# A minibinder along a strand of D,D-heptose 1,7-bisphosphate phosphatase

The starting design is a 64-residue minibinder that lays one of its strands alongside a strand of the target, D,D-heptose 1,7-bisphosphate phosphatase from Acetobacteraceae. All structures and rankings here are computed, and no affinity has been measured.

Target sequence: MLERRPIVPGTPALFLDRDGVVNIDTGYLSDPESVTLRDGAAKMIAAFNAAAWPVVIVSNQSGLGRGYFDLCTMLAVQERIEAMLLQEGAYINAVFLCGADPDDISPLAKWRKPEPGMLTTAGLLYGIDLARSVLVGDKISDMQAAASAGLCRGFLVEDCFTSSIQTIPIHTVNHLSEIFPEFLLS

Starting binder: MLGIIYENDGLKIARELDKDNYYVFYKGEKIKIKKSYAFELLKKARIIIIDYNKGEVIFIPPER

Backbone model:
């Protein structure tokens, strides 16, 4: 039986975008039966689980604010993803979902990547050492959020852009198997 | 945990992940509510935090 390690304050975390990193991005994913894990995602997560790094998903879900799906539907997709990860021996510690529409002007919109709010809030809630933490994403907005939150580095999967300059190192990878805790020396 | 994020928040709602149970926080207590009532309260929620270690889901509506 897989048991989740507790989140120990003062440790670095692995932050992950969801769509395009943990699962295949289908655009406004709303059907749990359509979930497909990205190749290598479960192995990567399990390696960080074993190294006692908290694993935290931070995901923009603007379909909620746009009305393309409701809260119950969004949660069902997330529950499916976690179940599939557990079947592969991996687990997530926490998930942050921002359903604000990109045009939302309320204070909650600043949680939406590239704003760093989900990352900085996870840091405050769990005592995560953001300066030693890393983020894996497939969009420039993920790298921007990581830089704004002061993370150690970002990993950009399947490099869609080469001209992004950030205040932290960005490593482009072709497959998630290139990302593992021993790579990240203190 | 909600106190750190929602120090000046109005109504806060929580859900247990393994049980279809919904709660509101009222006067420092977590009070169970019906699912249908919870969904009426949650129509405007935009920030969702799932804590798998605690087995809780926290929903934050926009500010009034």
């Amino acid at each position: 039986m897989l048991e989740r390690r507790p989140i120990v304050p003062g440790t670095p975390a692995l932050f992950l975008d969801r769509d395009g990193v943990v699962n295949i991005d289908t655009g406004y994913l709303s059907d749990p039966e359509s979930v497909t894990l990205r190749d290598g995602a479960a192995k990567m997560i399990a390696a960080f689980n074993a190294a006692a790094w908290p694993v935290v998903i931070v995901s923009n879900q603007s379909g909620l604010g746009r009305g393309y799906f409701d809260l119950c539907t969004m949660l069902a997709v997330q529950e499916r993803i976690e179940a599939m990860l557990l079947q592969e021996g991996a687990y997530i510690n926490a998930v942050f979902l921002c359903g604000a529409d990109p045009d939302d002007i309320s204070p909650l919109a600043k949680w939406r990547k590239p704003e760093p709010g989900m990352l900085t809030t996870a840091g405050l809630l769990y005592g995560i050492d953001l300066a030693r933490s890393v983020l894996v994403g497939d969009k420039i907005s993920d790298m921007q959020a990581a830089a704004s939150a002061g993370l150690c580095r970002g990993f950009l999967v399947e490099d869609c852009f080469t001209s992004s300059i950030q205040t932290i190192p960005i490593h482009t990878v072709n497959h998630l198997s290139e990302i593992f805790p021993e790579f990240l020396l203190s | 945990m909600l106190g750190i994020i929602y120090e000046n928040d109005g109504l806060k709602i929580a859900r247990e992940l393994d049980k279809d149970n919904y709660y509101v926080f009222y006067k420092g207590e977590k009070i169970k509510i019906k699912k249908s009532y919870a969904f009426e309260l949650l129509k405007k929620a935009r920030i969702i935090i799932i804590d798998y270690n605690k087995g809780e889901v926290i929903f934050i509506p926009p500010e009034r």

The backbones of binder Arg46, Ile48, Ile50 and Tyr52 hydrogen-bond to target Gly99, Leu97, Val95 and Asn93, respectively. Side chains alternate between the faces of this pairing. On one, binder Ile48 and Ile50 meet the target helix bearing Leu71, Met74 and Leu75. On the other, binder Ile47 and Ile49 lie against target Trp111, and binder Asp51 hydrogen-bonds to target Tyr126.

Each design makes a single substitution in the reference, meaning the best design so far.

## The binder's periphery

Glutamate in place of Asn8 ranks level with the starting design. Neither side chain in this binder loop makes steady contact with the target, so the added charge has no evident partner.

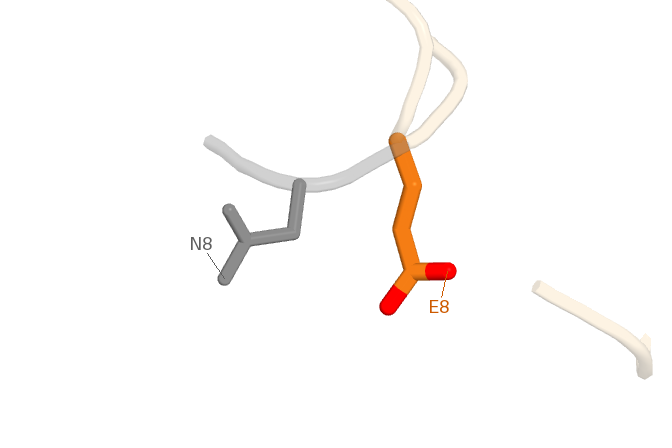
Glutamate in place of Asn8, with no target residue near enough to draw; close-ups show the old side chain in gray, the new in orange and target residues in blue. Here and below, any dashes link polar atoms that lie close in one sampled model; the discussion ignores those that don't recur across predictions.

Lysine in place of Gly55 also leaves the ranking essentially unchanged. The binder's fifth strand acquires a long, positive side chain, but the position remains without a stable target contact.

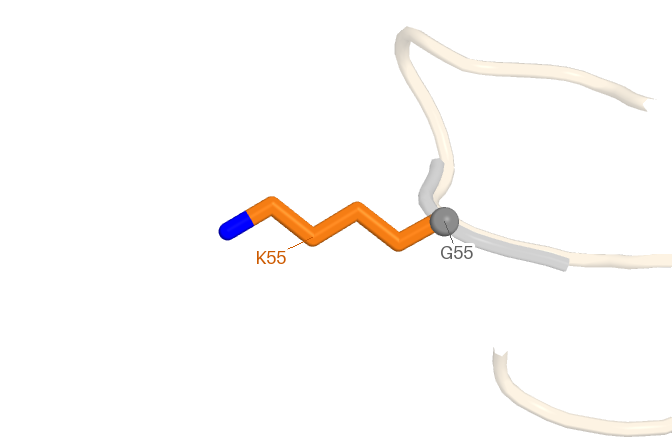
Lysine in place of Gly55, with no target residue close enough to show.

Next door, isoleucine in place of Glu56 ranks about the same. Isoleucine generally suits strands, but like the glutamate it has no lasting hold on the target. Elsewhere, binder Arg46 picks up target Leu64, to no apparent benefit.

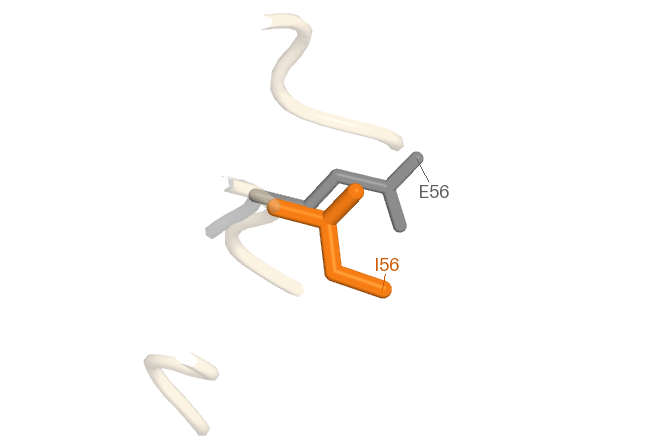
Isoleucine in place of Glu56, with no target residue in range.

## The binder's helix

With glutamate in place of Tyr37, the ranking holds steady. Exchanging an aromatic ring for a charge is a big chemical step, probably tolerated because neither residue engages the target.

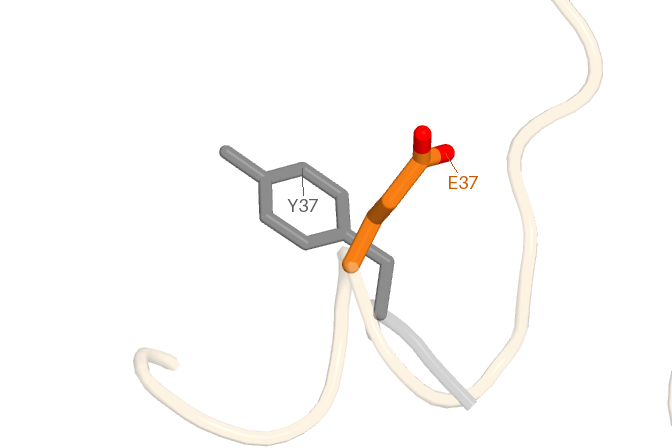
Glutamate in place of Tyr37, with no target residue near enough to draw.

Phenylalanine in place of Leu42 ranks alongside the starting design, which remains the reference. The leucine rests against target Leu71, whereas the larger ring only grazes it. Binder Arg46 again reaches target Leu64.

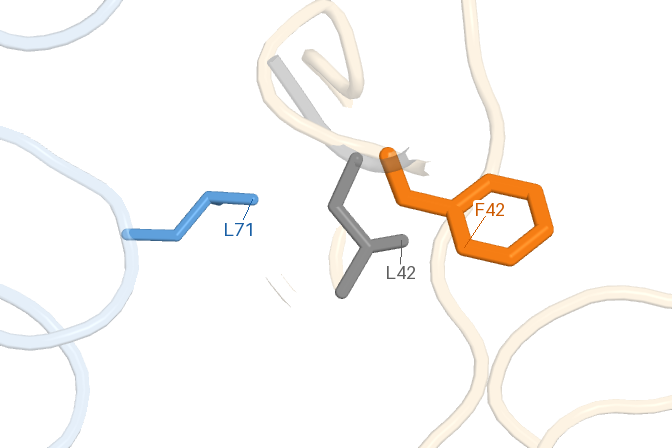
Phenylalanine in place of Leu42, beside target Leu71.

## The two ends of the pairing strand

Glutamine in place of Asn53 ranks far higher and becomes the reference. The asparagine lies against target Arg4 and hydrogen-bonds to target Asn93 and the backbone of Arg5. Glutamine carries the same amide one carbon farther out, where it instead packs against target Ile7 and hydrogen-bonds to its backbone.

Binder Tyr52 also gains a hydrogen bond to target Glu82, while binder Ile48, Ile50 and Tyr52 give up packing against target Leu97, Gln78 and Ile92, respectively. The longer reach plausibly lets this end of the binder settle into better polar contacts, outweighing the lost packing.

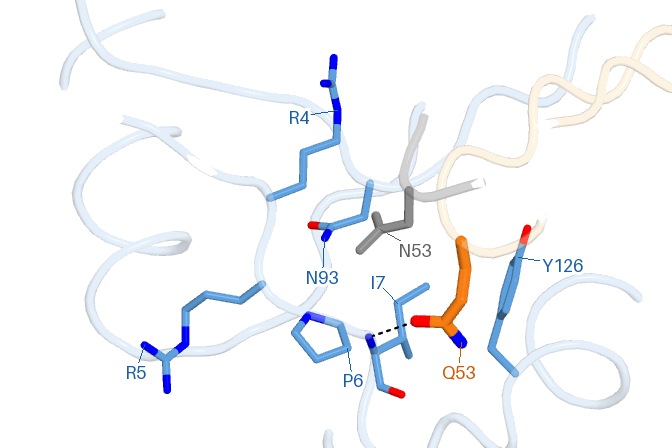
Glutamine in place of Asn53, with target Arg4, Arg5, Ile7 and Asn93 among the residues drawn.

At the opposite end, lysine in place of Arg46 ranks lower. Lysine preserves the positive charge, the backbone hydrogen bond to target Gly99 and the contacts with target Gly65 and Leu108, but no longer packs against Gly99. Arginine's broad, flat guanidinium group may cover this glycine-bearing surface better than a small amine can.

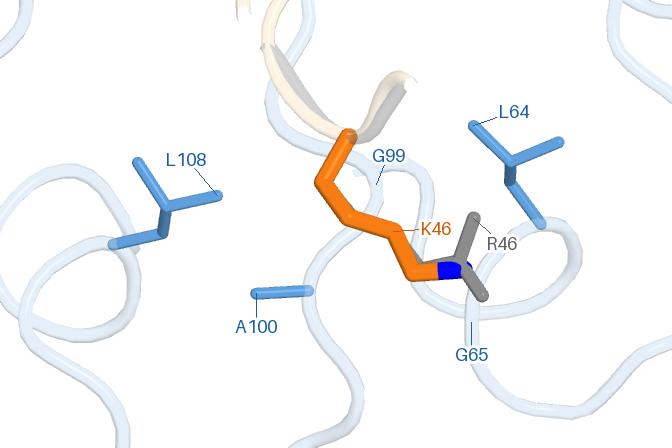
Lysine in place of Arg46, near target Gly65, Gly99 and Leu108.

## Hydrophobic packing on either side of the strand

The design with methionine in place of Ile47 ranks far lower. Isoleucine sits among target Cys98, Leu108 and Trp111. Methionine keeps Cys98 and Trp111 and extends to target Leu97 and Met118, but leaves Leu108. Despite some gains farther along the strand, binder Arg46 stops packing against target Gly99, and the bond from binder Tyr52 to target Glu82 disappears. A long, flexible side chain seems a poor replacement for a compact, branched one here.

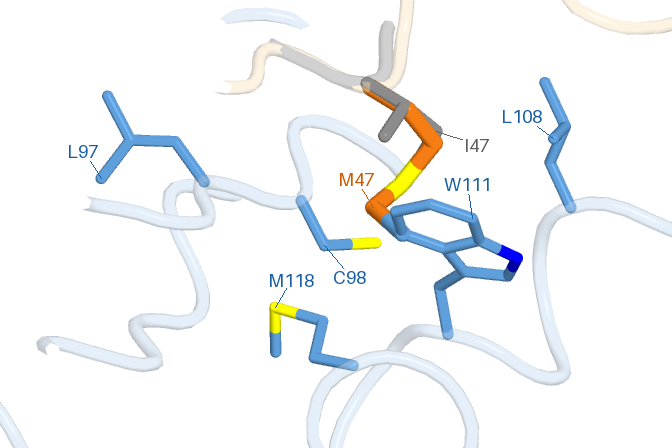
Methionine in place of Ile47, among target Leu97, Cys98, Leu108, Trp111 and Met118.

Phenylalanine in place of Leu42, now combined with Gln53, ranks far lower. In this background both leucine and phenylalanine only brush target Leu71, and binder Tyr52 gains a backbone hydrogen bond to target Asn93, so the contacts do not explain the fall. A substitution that is neutral in one reference can be costly in another.

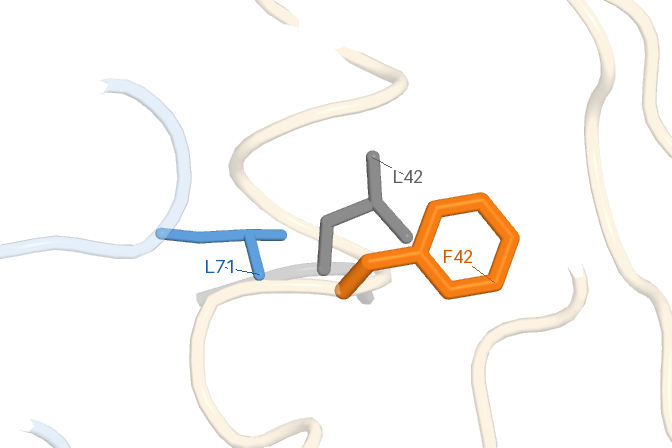
Phenylalanine in place of Leu42 in the Gln53 background, beside target Leu71.

Phenylalanine in place of Ile49 ranks lower. Isoleucine touches target Phe96 and Trp111. The ring keeps Phe96 but trades Trp111 for target Leu125 and Tyr126, and binder Ile60 loses Trp111 as well. The new neighbors apparently do not repay the thinner coverage of the tryptophan.

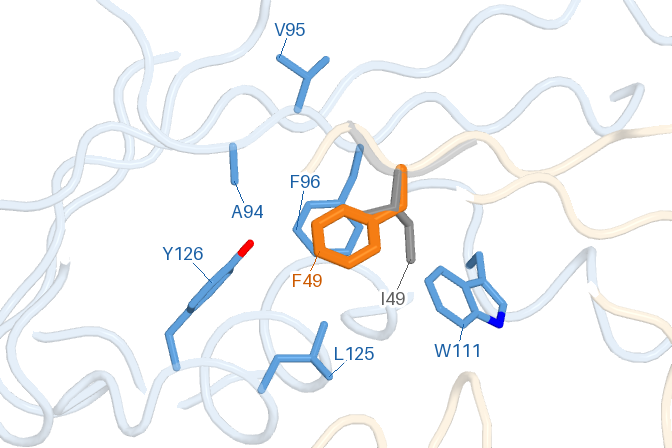
Phenylalanine in place of Ile49, with target Phe96, Trp111, Leu125 and Tyr126.

## The binder's N-terminal loop

Glutamate in place of Asn8, this time alongside Gln53, ranks higher, and the reference now carries both substitutions. Position 8 still has no steady target contact. The gains appear nearby, where binder Ile5 meets target Gly117 and binder Tyr6 meets target Thr121 and Leu125. The effect is probably indirect, with glutamate favoring a loop arrangement that brings these residues onto the target helix.

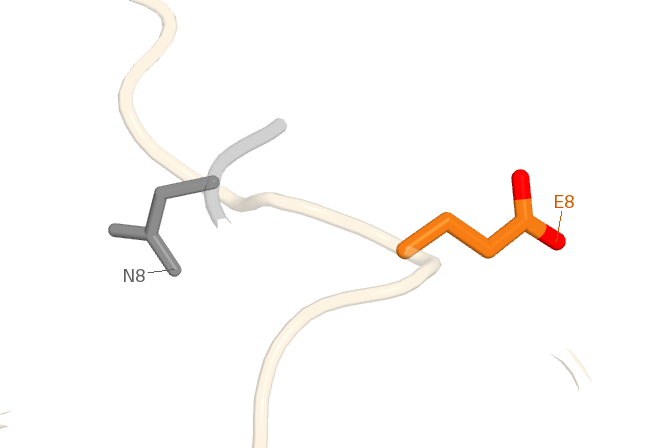
Glutamate in place of Asn8, with the old binder laid onto the new pose and no target residue near enough to draw.

## Around target Trp111 and Leu64

With leucine in place of Ile49, the design ranks far lower. Leucine is the same size but branches one carbon farther from the backbone, and it keeps target Phe96 while losing Trp111. Some packing is gained elsewhere, but binder Ile5 leaves target Gly117 and binder Tyr52 loses its bond to target Glu82. Both replacements at position 49 give up Trp111, which suggests that isoleucine's shape is valuable for reaching it.

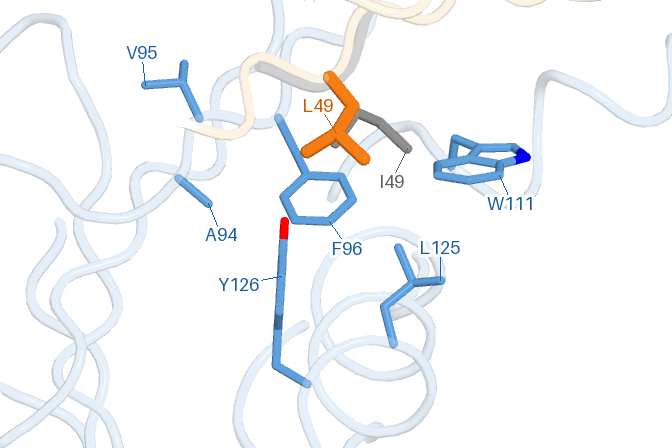
Leucine in place of Ile49, with target Phe96 and Trp111 among the residues drawn.

Glutamate in place of Ile47 also ranks far lower. It retains target Leu108 and Trp111 but loses Cys98, and the binder shifts on the target. Binder Ile5 and Tyr6 both come away from Trp111, and Ile5 from Gly117 too. A carboxylate is costly to strip of water, which likely makes it unsuitable among these nonpolar neighbors.

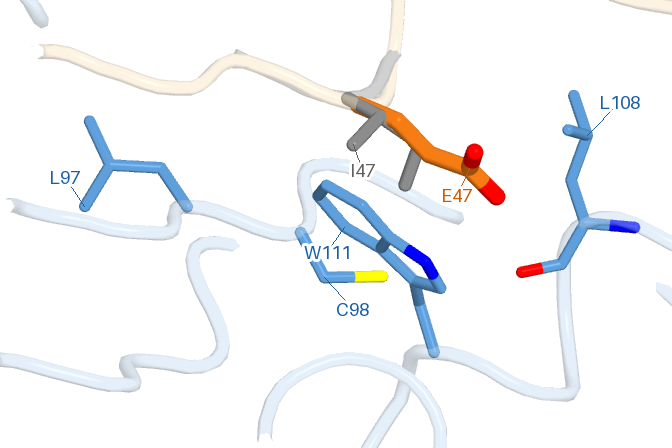
Glutamate in place of Ile47, among target Leu97, Cys98, Leu108 and Trp111.

Just before the pairing strand, valine in place of Ala45 ranks lower. Either residue only skims target Leu64. Binder Arg46 gains target Leu64 and Ala100, and binder Tyr52 gains a backbone bond to target Asn93, but binder Pro62 loses target Leu108. The branched side chain may disturb this loop, though the contacts give no clear cause.

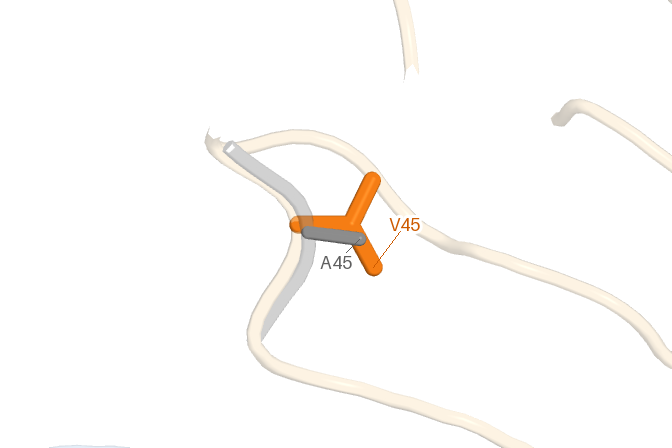
Valine in place of Ala45, with no target residue close enough to show.

Leucine in place of Ile47 ranks far lower. Like methionine, it keeps target Cys98 and Trp111 and exchanges Leu108 for Met118. As with glutamate, binder Ile5 and Tyr6 part from Trp111, and new contacts from binder Lys35 and Phe39 to target Cys72 do not rescue the design. Of the residues tried here, only isoleucine touches Cys98, Leu108 and Trp111 together, so shape appears to matter as well as hydrophobicity.

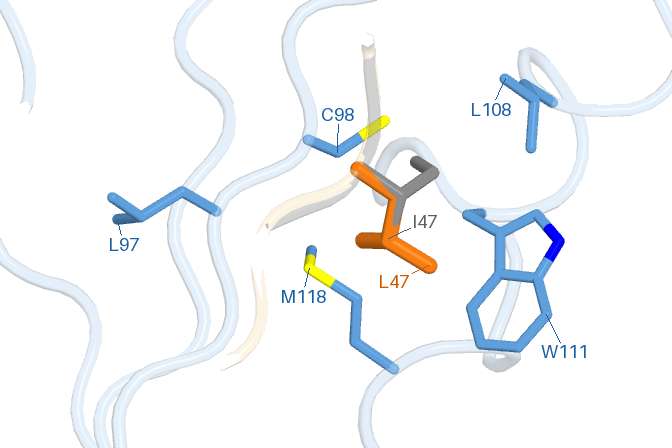
Leucine in place of Ile47, with target Cys98, Leu108, Trp111 and Met118.

## From the helix into the pairing strand

Putting glycine in place of Leu42 gives a design that ranks far lower. Contact with target Leu71 is marginal before and after, but binder Tyr6 loses target Thr121 and Leu125. Glycine removes the side chain and tends to destabilize helices. Since bulky phenylalanine also fares poorly once Gln53 is present, leucine may be supporting the binder's own shape.

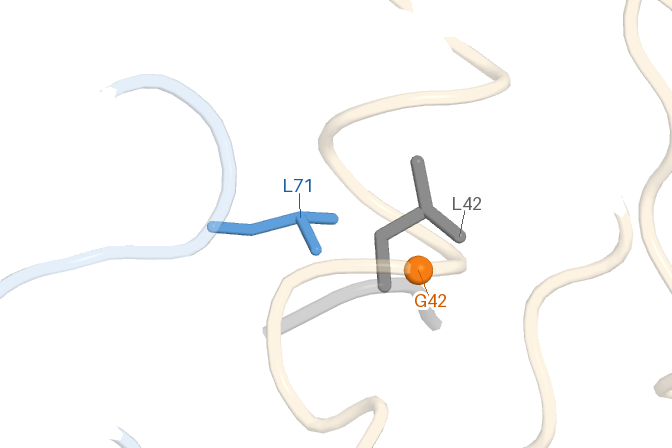
Glycine in place of Leu42, beside target Leu71.

Serine in place of Ala45 ranks about level with the reference, which stays as it is. Like alanine, it makes only glancing contact with target Leu64, while binder Arg46 gains packing there. Taken with valine, this suggests that small size matters more than polarity at this position.

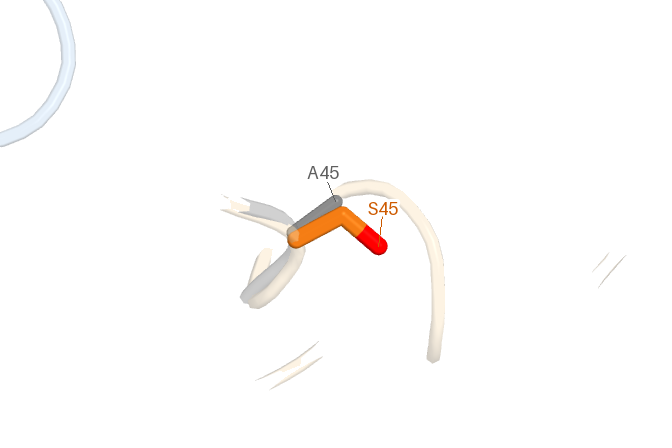
Serine in place of Ala45, with no target residue in range.

## What this target asks of a binder

The best design carries glutamine in place of Asn53 and glutamate in place of Asn8. It ranks far higher than the starting design, and its interface is predicted with confidence.

Final binder: MLGIIYEEDGLKIARELDKDNYYVFYKGEKIKIKKSYAFELLKKARIIIIDYQKGEVIFIPPER

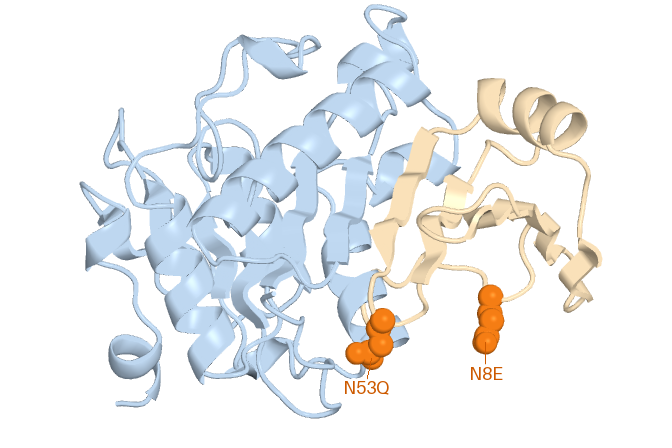
The final complex, with the target in pale blue, the binder in pale orange and the side chains that differ from the start as orange spheres.

The predictions favor a binder strand paired with target Val95, Leu97 and Gly99, with isoleucine at binder positions 47 and 49. These residues join binder Ile5, Tyr6 and Ile60 around target Trp111. On the other face, binder Ile48 and Phe59 cover target Leu71, though neither is varied here.

At the strand's ends, the predictions prefer arginine at 46, lying against target Gly99, and glutamine at 53, reaching the backbone of target Ile7. Nearby, binder Asp51 and Tyr52 hydrogen-bond to target Tyr126 and Glu82. With Gln53 present, the favored supporting residues are glutamate at 8, leucine at 42 and a small side chain at 45.

The predictions argue against charge at 47, extra bulk at 45, glycine or phenylalanine at 42, and hydrophobic swaps at 47 or 49, even one as modest as leucine for isoleucine.